A histidine on the side of a helix is the signature residue of this target, a histidine-containing phosphotransfer protein from Pentapetalae, the group that includes most eudicot plants.

Target sequence: MDALVAQLQMQFRDYTISLYQQGFLDDQFTELKKLQDDGSPDFVAEVLSLFFEDCVKLIGNMARALDQTGTVDFSQVGASVHQLKGSSSSVGAKRVKGLCVTFKEYCEAKNYEGCVRCLQQVDIEYKALKTKLQDMFNLEKQIIQAGGRVPQVDIN

Starting minibinder: QEEEKKKRKEEIKKIFKKIMKILREQLKVLKEAEEEDGISEEEREILRQLKRKLKYILARMQVLLRLLDDDEDDVIDWLEDLLKMLQ

The structures and effects described here were predicted by a model, and none was checked by experiment. The binder's second helix lay across the target's F43 and L50, its first reached the loop around target D37, and its third met that histidine, H82. All substitutions were in the binder, each round building on the best design so far, called the parent.

Round 1 combined K55L, R66L and D77E. K55 had rested on target F43 and formed a salt bridge with E46, R66 had hydrogen-bonded to target Q28, and D77 had no stable contact. The variant scored far below the parent and could not be placed reliably. Removing two polar links together may have been too costly.

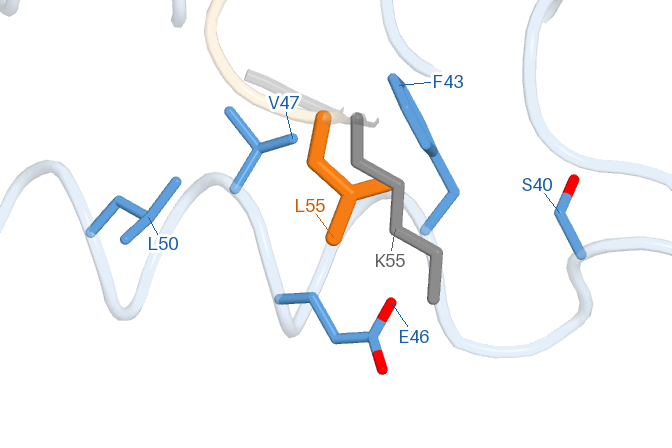
K55L near target F43, E46 and L50, with the old side chain gray, the new one orange and target residues blue. Dashes in these pictures mark polar contacts in a single prediction; a bond that most other predictions lack is treated as absent in the text.

Round 2 paired K31N with Q62S. K31 had grazed target D38 and G39, while Q62 hydrogen-bonded to target E31. The modelled interaction got stronger, and this became the parent. N31 bonded to the backbone of target G39, and S62 to target Q28. Shorter polar side chains may suit these spots, though either could account for the gain.

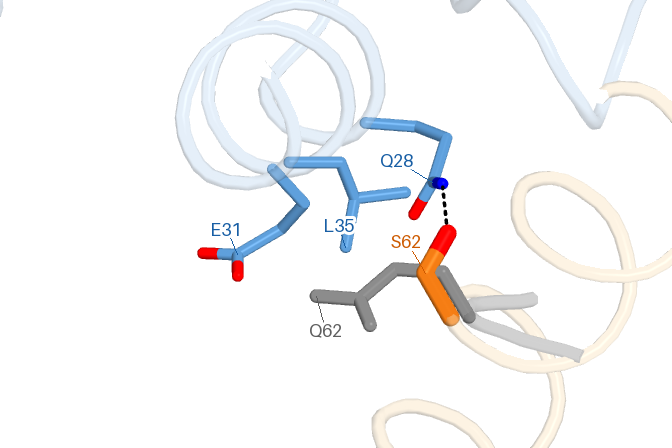
Q62S with target Q28, E31 and L35.

Round 3 tried R24Y and K55D. R24 had bonded to the target's L35 backbone and paired with D37, and K55 had paired with target E46. Predicted binding was far weaker, with no dependable pose. Both salt bridges were forfeited, and an aspartate would probably repel E46.

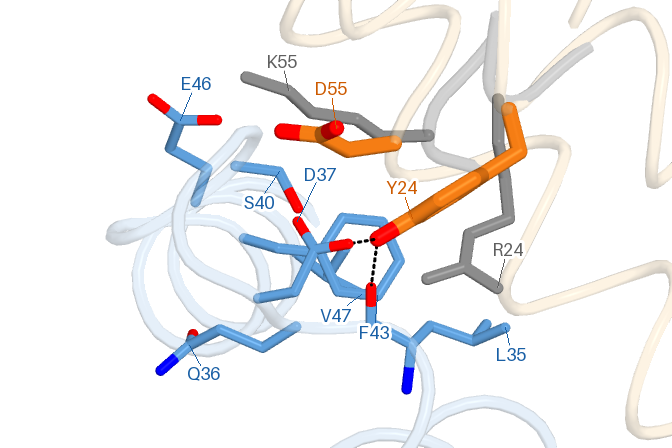
K55D and R24Y near target L35, D37, F43 and E46.

Round 4 made L27F, L58E and A59D. L27 had leaned on target S40 and L58 on F43, while A59 lightly brushed target L32, L35 and V47. The design fell far below the parent, and its placement was uncertain. Burying two carboxylates against a greasy surface is a likely cause.

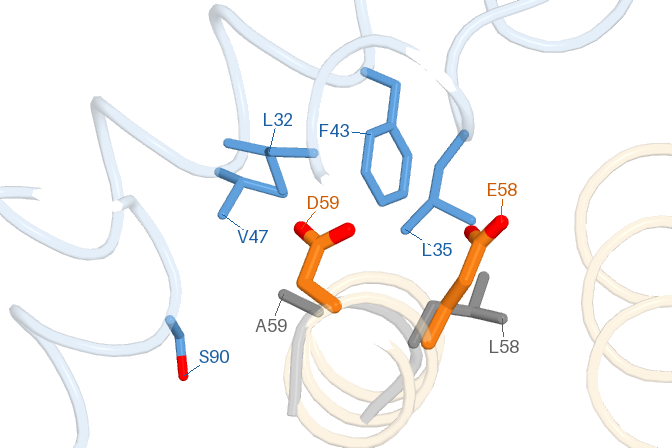
A59D and L58E, laid onto the earlier pose, near target L32, L35, F43 and V47.

In round 5, R24Y, K55A and R66V replaced the partners of target D37, E46 and Q28, respectively. These were predicted to destabilize the complex severely, and no convincing pose emerged. None of the replacements could supply a positive charge to this acidic face, which may explain it.

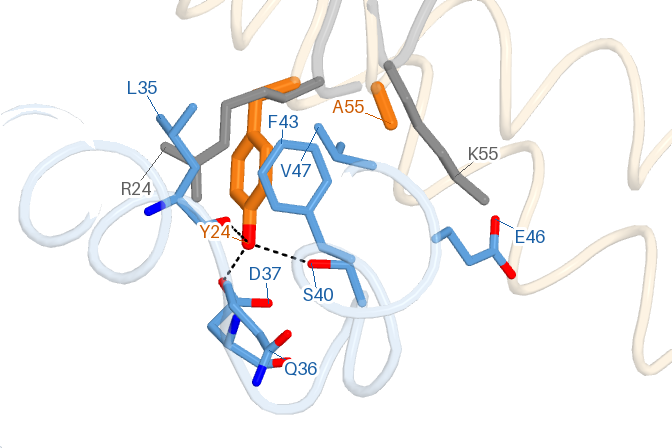
R24Y and K55A near target L35, D37, F43 and E46.

Round 6 introduced K55I and L58F at two positions touching target F43, with K55 also bridging to E46. The variant scored below the parent. I55 added contact with target V47 and L50, and F58 with L35. The extra packing may not have repaid the lost salt bridge, or the new shapes may have fitted poorly.

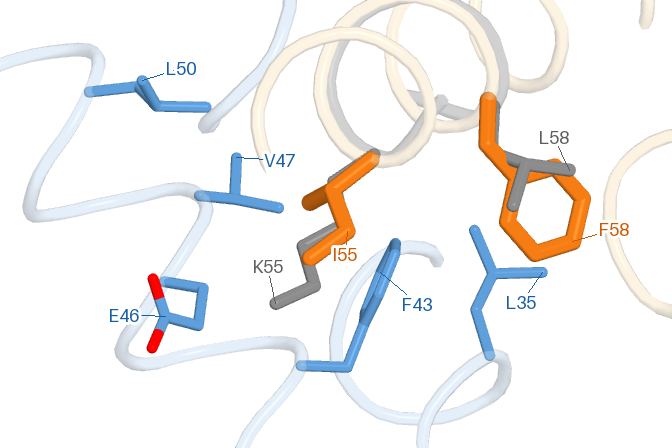
K55I and L58F with target L35, F43, E46, V47 and L50.

Round 7 tested R24K alone, where arginine had engaged target L35 and D37. Predicted binding was essentially unchanged, and the parent stayed. Lysine kept the backbone hydrogen bond and the salt bridge, suggesting that either long cation serves.

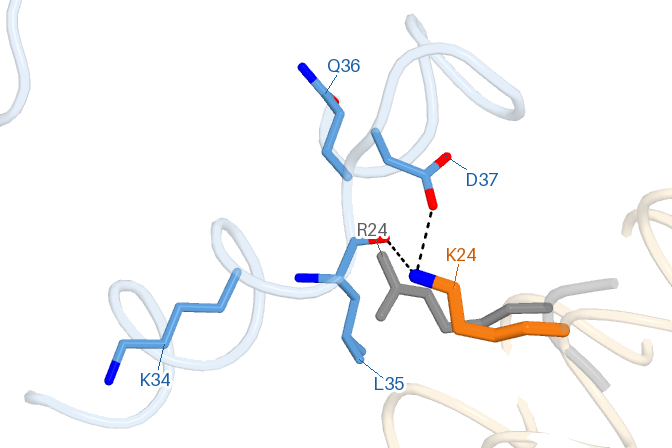
R24K with target L35, Q36 and D37.

Round 8 repeated R24K, at the same L35 and D37 contact, and added D74E and D77E, replacing aspartates with no lasting target contact. This design was predicted to bind more tightly, and all three were carried forward. E74 reached target K85, and E77 hydrogen-bonded to H82. Since R24K alone was neutral, the glutamates' extra reach probably helped.

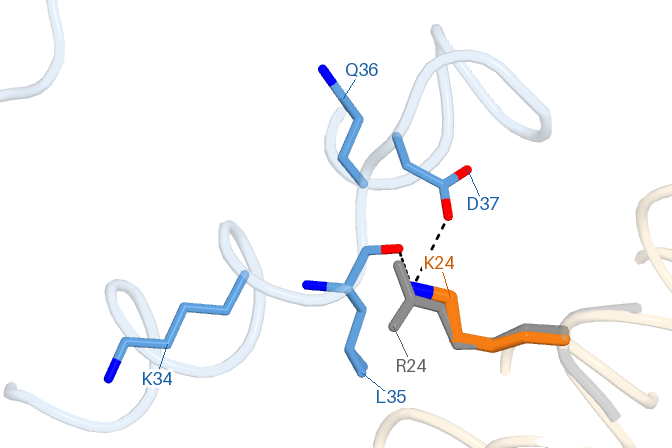
R24K beside target K34, L35 and D37.

Round 9 made N31R, exchanging the asparagine bonded to the target's G39 backbone. It scored level with the parent and was not kept. Arginine made the same bond, while binder K28 lost touch with G39 and R60 lost its bond to target S90. Added length and charge apparently offered no net benefit.

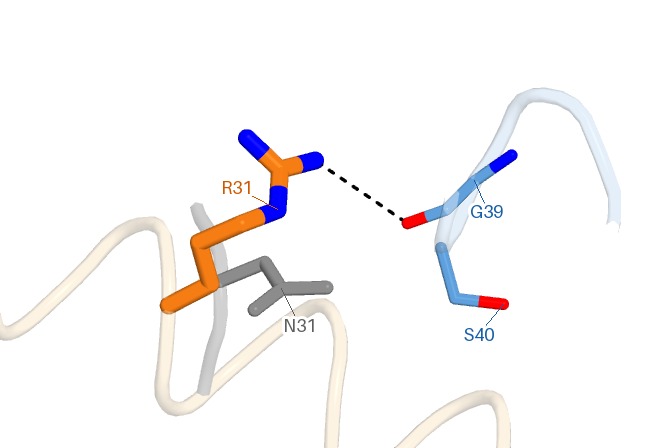
N31R with target G39 and S40.

Round 10 tested K55L by itself. The lysine had lain against target F43 and V47 while pairing with E46. The substitution was predicted to stabilize the complex and joined the parent. Leucine extended the packing to target L50, and binder K51 took over the E46 salt bridge. The patch thus seemed to gain a well-fitting hydrophobe without leaving E46 unpaired. Round 1's failure probably owed more to the accompanying substitutions or the earlier parent.

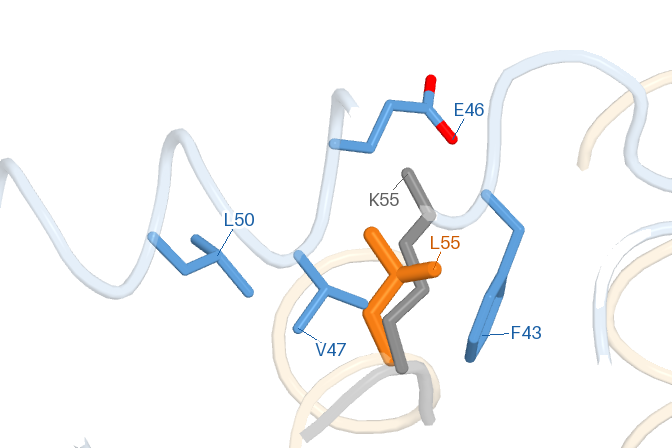
K55L with target F43, E46, V47 and L50.

Round 11 brought K24I and K51L, replacing the lysines paired with target D37 and E46. The modelled interaction became much weaker, with no trustworthy pose. Aliphatic side chains cannot form salt bridges, so both acids were probably left without partners.

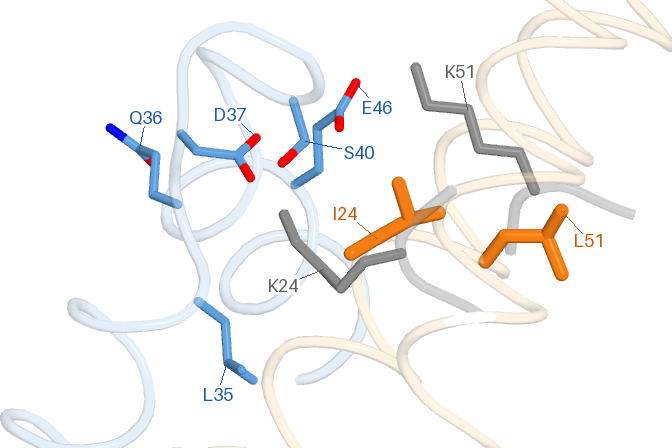
K24I and K51L, laid onto the earlier pose, near target L35, D37 and E46.

Round 12 combined N31Q, R52E and V63S. N31 had bonded to target G39, R52 had paired with E53, and V63 had nestled against target Q28 and S90. The result ranked far below the parent. Q31 and S63 only skimmed the target, and E52 still touched L50 but lost the salt bridge. Repulsion from E53 could have compounded the looser fit.

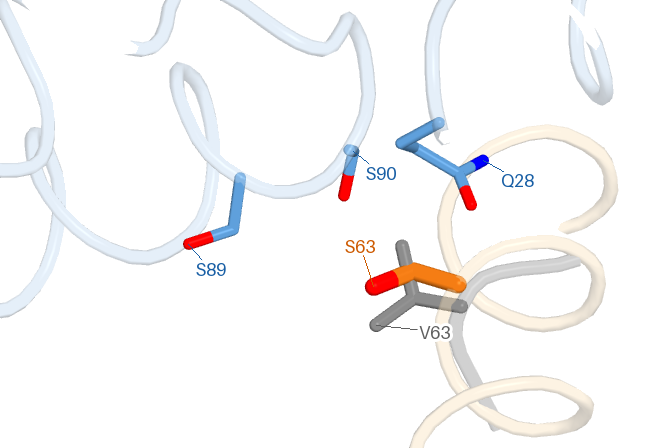
V63S with target Q28, S89 and S90.

Round 13 tried Y56D and A59L. Y56 had made glancing contact with target L50, D54 and S87, as had A59 with L32 and V47. Binding was predicted to weaken. D56 found no partner, and although L59 packed against target L32, F43 and V47, binder L55 and L58 lost contacts. Leucine may have propped the helix away, and aspartate may have repelled D54.

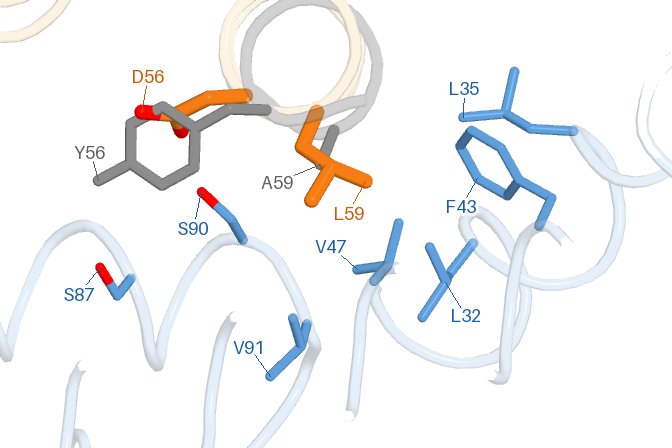
A59L and Y56D with target L32, F43, V47 and S87.

Round 14 made K24L and R52L, where the old residues had paired with target D37 and E53. The variant was predicted to bind much more weakly. The leucines still touched target L35 and L50, respectively, so the missing salt bridges and backbone hydrogen bond were the likely cost.

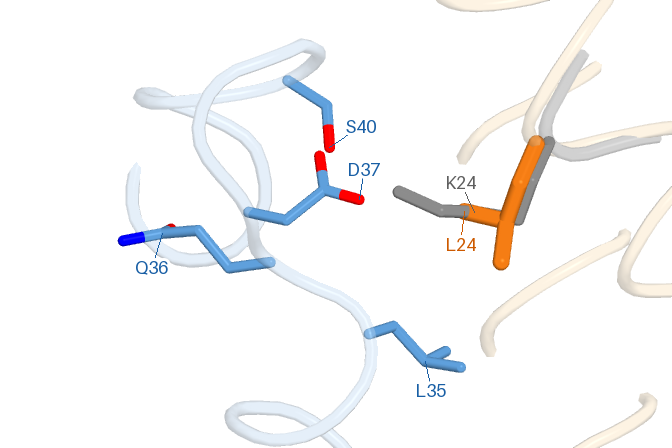
K24L with target L35, D37 and S40.

Round 15 paired L55F with E74D. L55 had covered target F43, E46, V47 and L50, whereas E74 showed no steady contact in this parent. The modelled interaction got weaker. F55 missed L50, binder K51 lost its bridge to E46, and D74 remained unengaged. The rigid ring probably fitted less well than leucine.

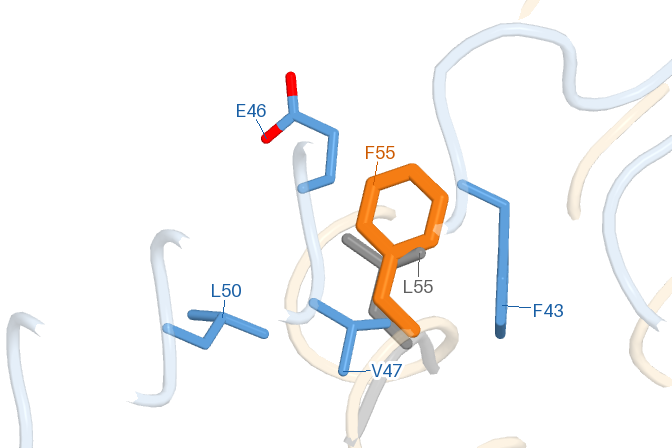
L55F with target F43, E46, V47 and L50.

Round 16 introduced Y56R and D73P. Y56 had only grazed target L50, D54 and S87, and D73 sat in a binder loop without stable target contact. The variant scored above the parent and replaced it. R56 lay along L50 and formed a salt bridge with D54, suiting a hydrophobic spot edged by an acid. P73 made no lasting contact, though it may have stiffened the loop.

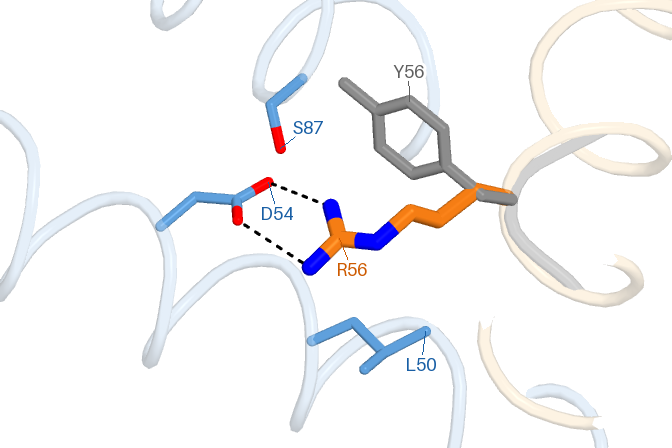
Y56R with target L50, D54 and S87.

Round 17 made R60Q and R66L. R60 had rested on target G86, and R66 on D27, Q28 and E31, with a hydrogen bond to Q28. The pair was predicted to destabilize the complex. Q60 scarcely reached the target, and L66 kept its neighbours but lost the bond. Either loss could be responsible.

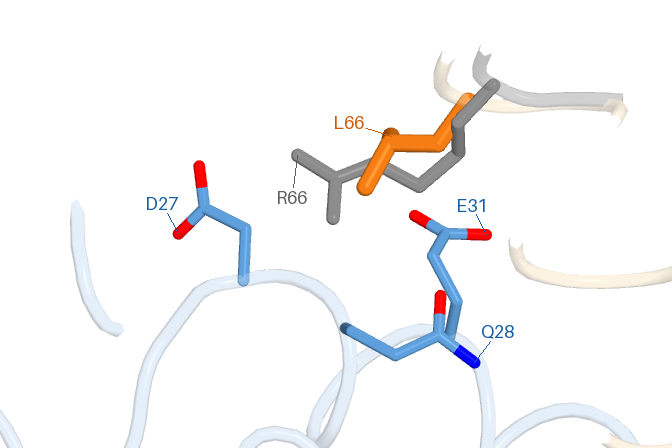
R66L with target D27, Q28 and E31.

Round 18 tried E77D, shortening a glutamate that leaned on target H82. Predicted binding held about steady, and the parent was retained. D77 had no persistent contact, suggesting that this touch on H82 contributed little.

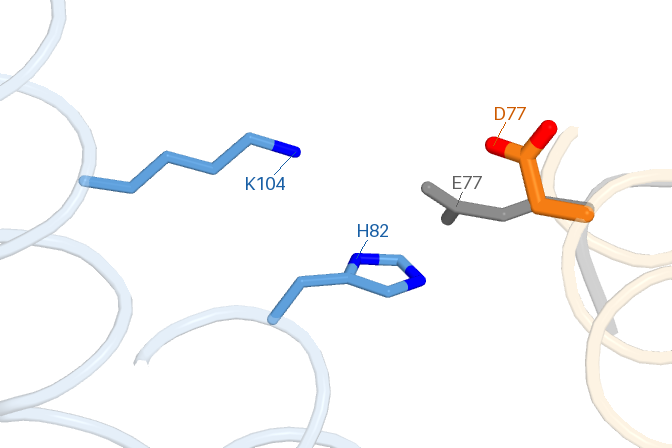
E77D with target H82 and K104.

The best design was the one from round 16, carrying R24K, K31N, K55L, Y56R, Q62S, D73P, D74E and D77E. It scored far above the start, with a confidently predicted interface.

Final sequence: QEEEKKKRKEEIKKIFKKIMKILKEQLKVLNEAEEEDGISEEEREILRQLKRKLLRILARMSVLLRLLDDDEPEVIEWLEDLLKMLQ

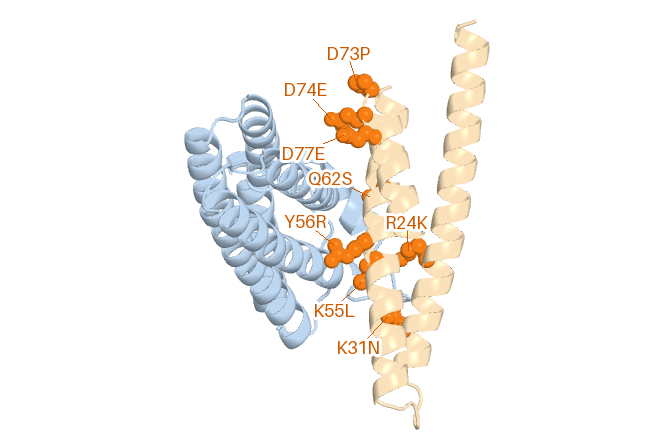
The final complex, with the target pale blue, the binder pale orange and side chains that differ from the start as orange spheres.

For this target, the predictions favor a compact hydrophobic centre ringed by positive charges. Binder L55 and L58 covered target F43, with L55 also reaching V47 and L50, and the best design kept a small alanine at 59 and a valine at 63. Around them, the preferred residues were lysine or arginine at binder 24 for target D37, K51 for E46, R52 for E53, R56 for D54, and R66 for Q28. Hydrogen-bonding side chains at binder 31 and 62 suited the target's G39 backbone and Q28. Acids fitted on the third helix, with E74 near target K85 and D81 on H82, while position 77 accepted either acid.

The predictions disfavor acids facing the hydrophobic centre or the target's carboxylates, extra bulk at binder 55, 58 or 59, and removing a salt bridge that no neighbour can take over. Most of these warnings came from combined substitutions, so each individual position's share remains uncertain.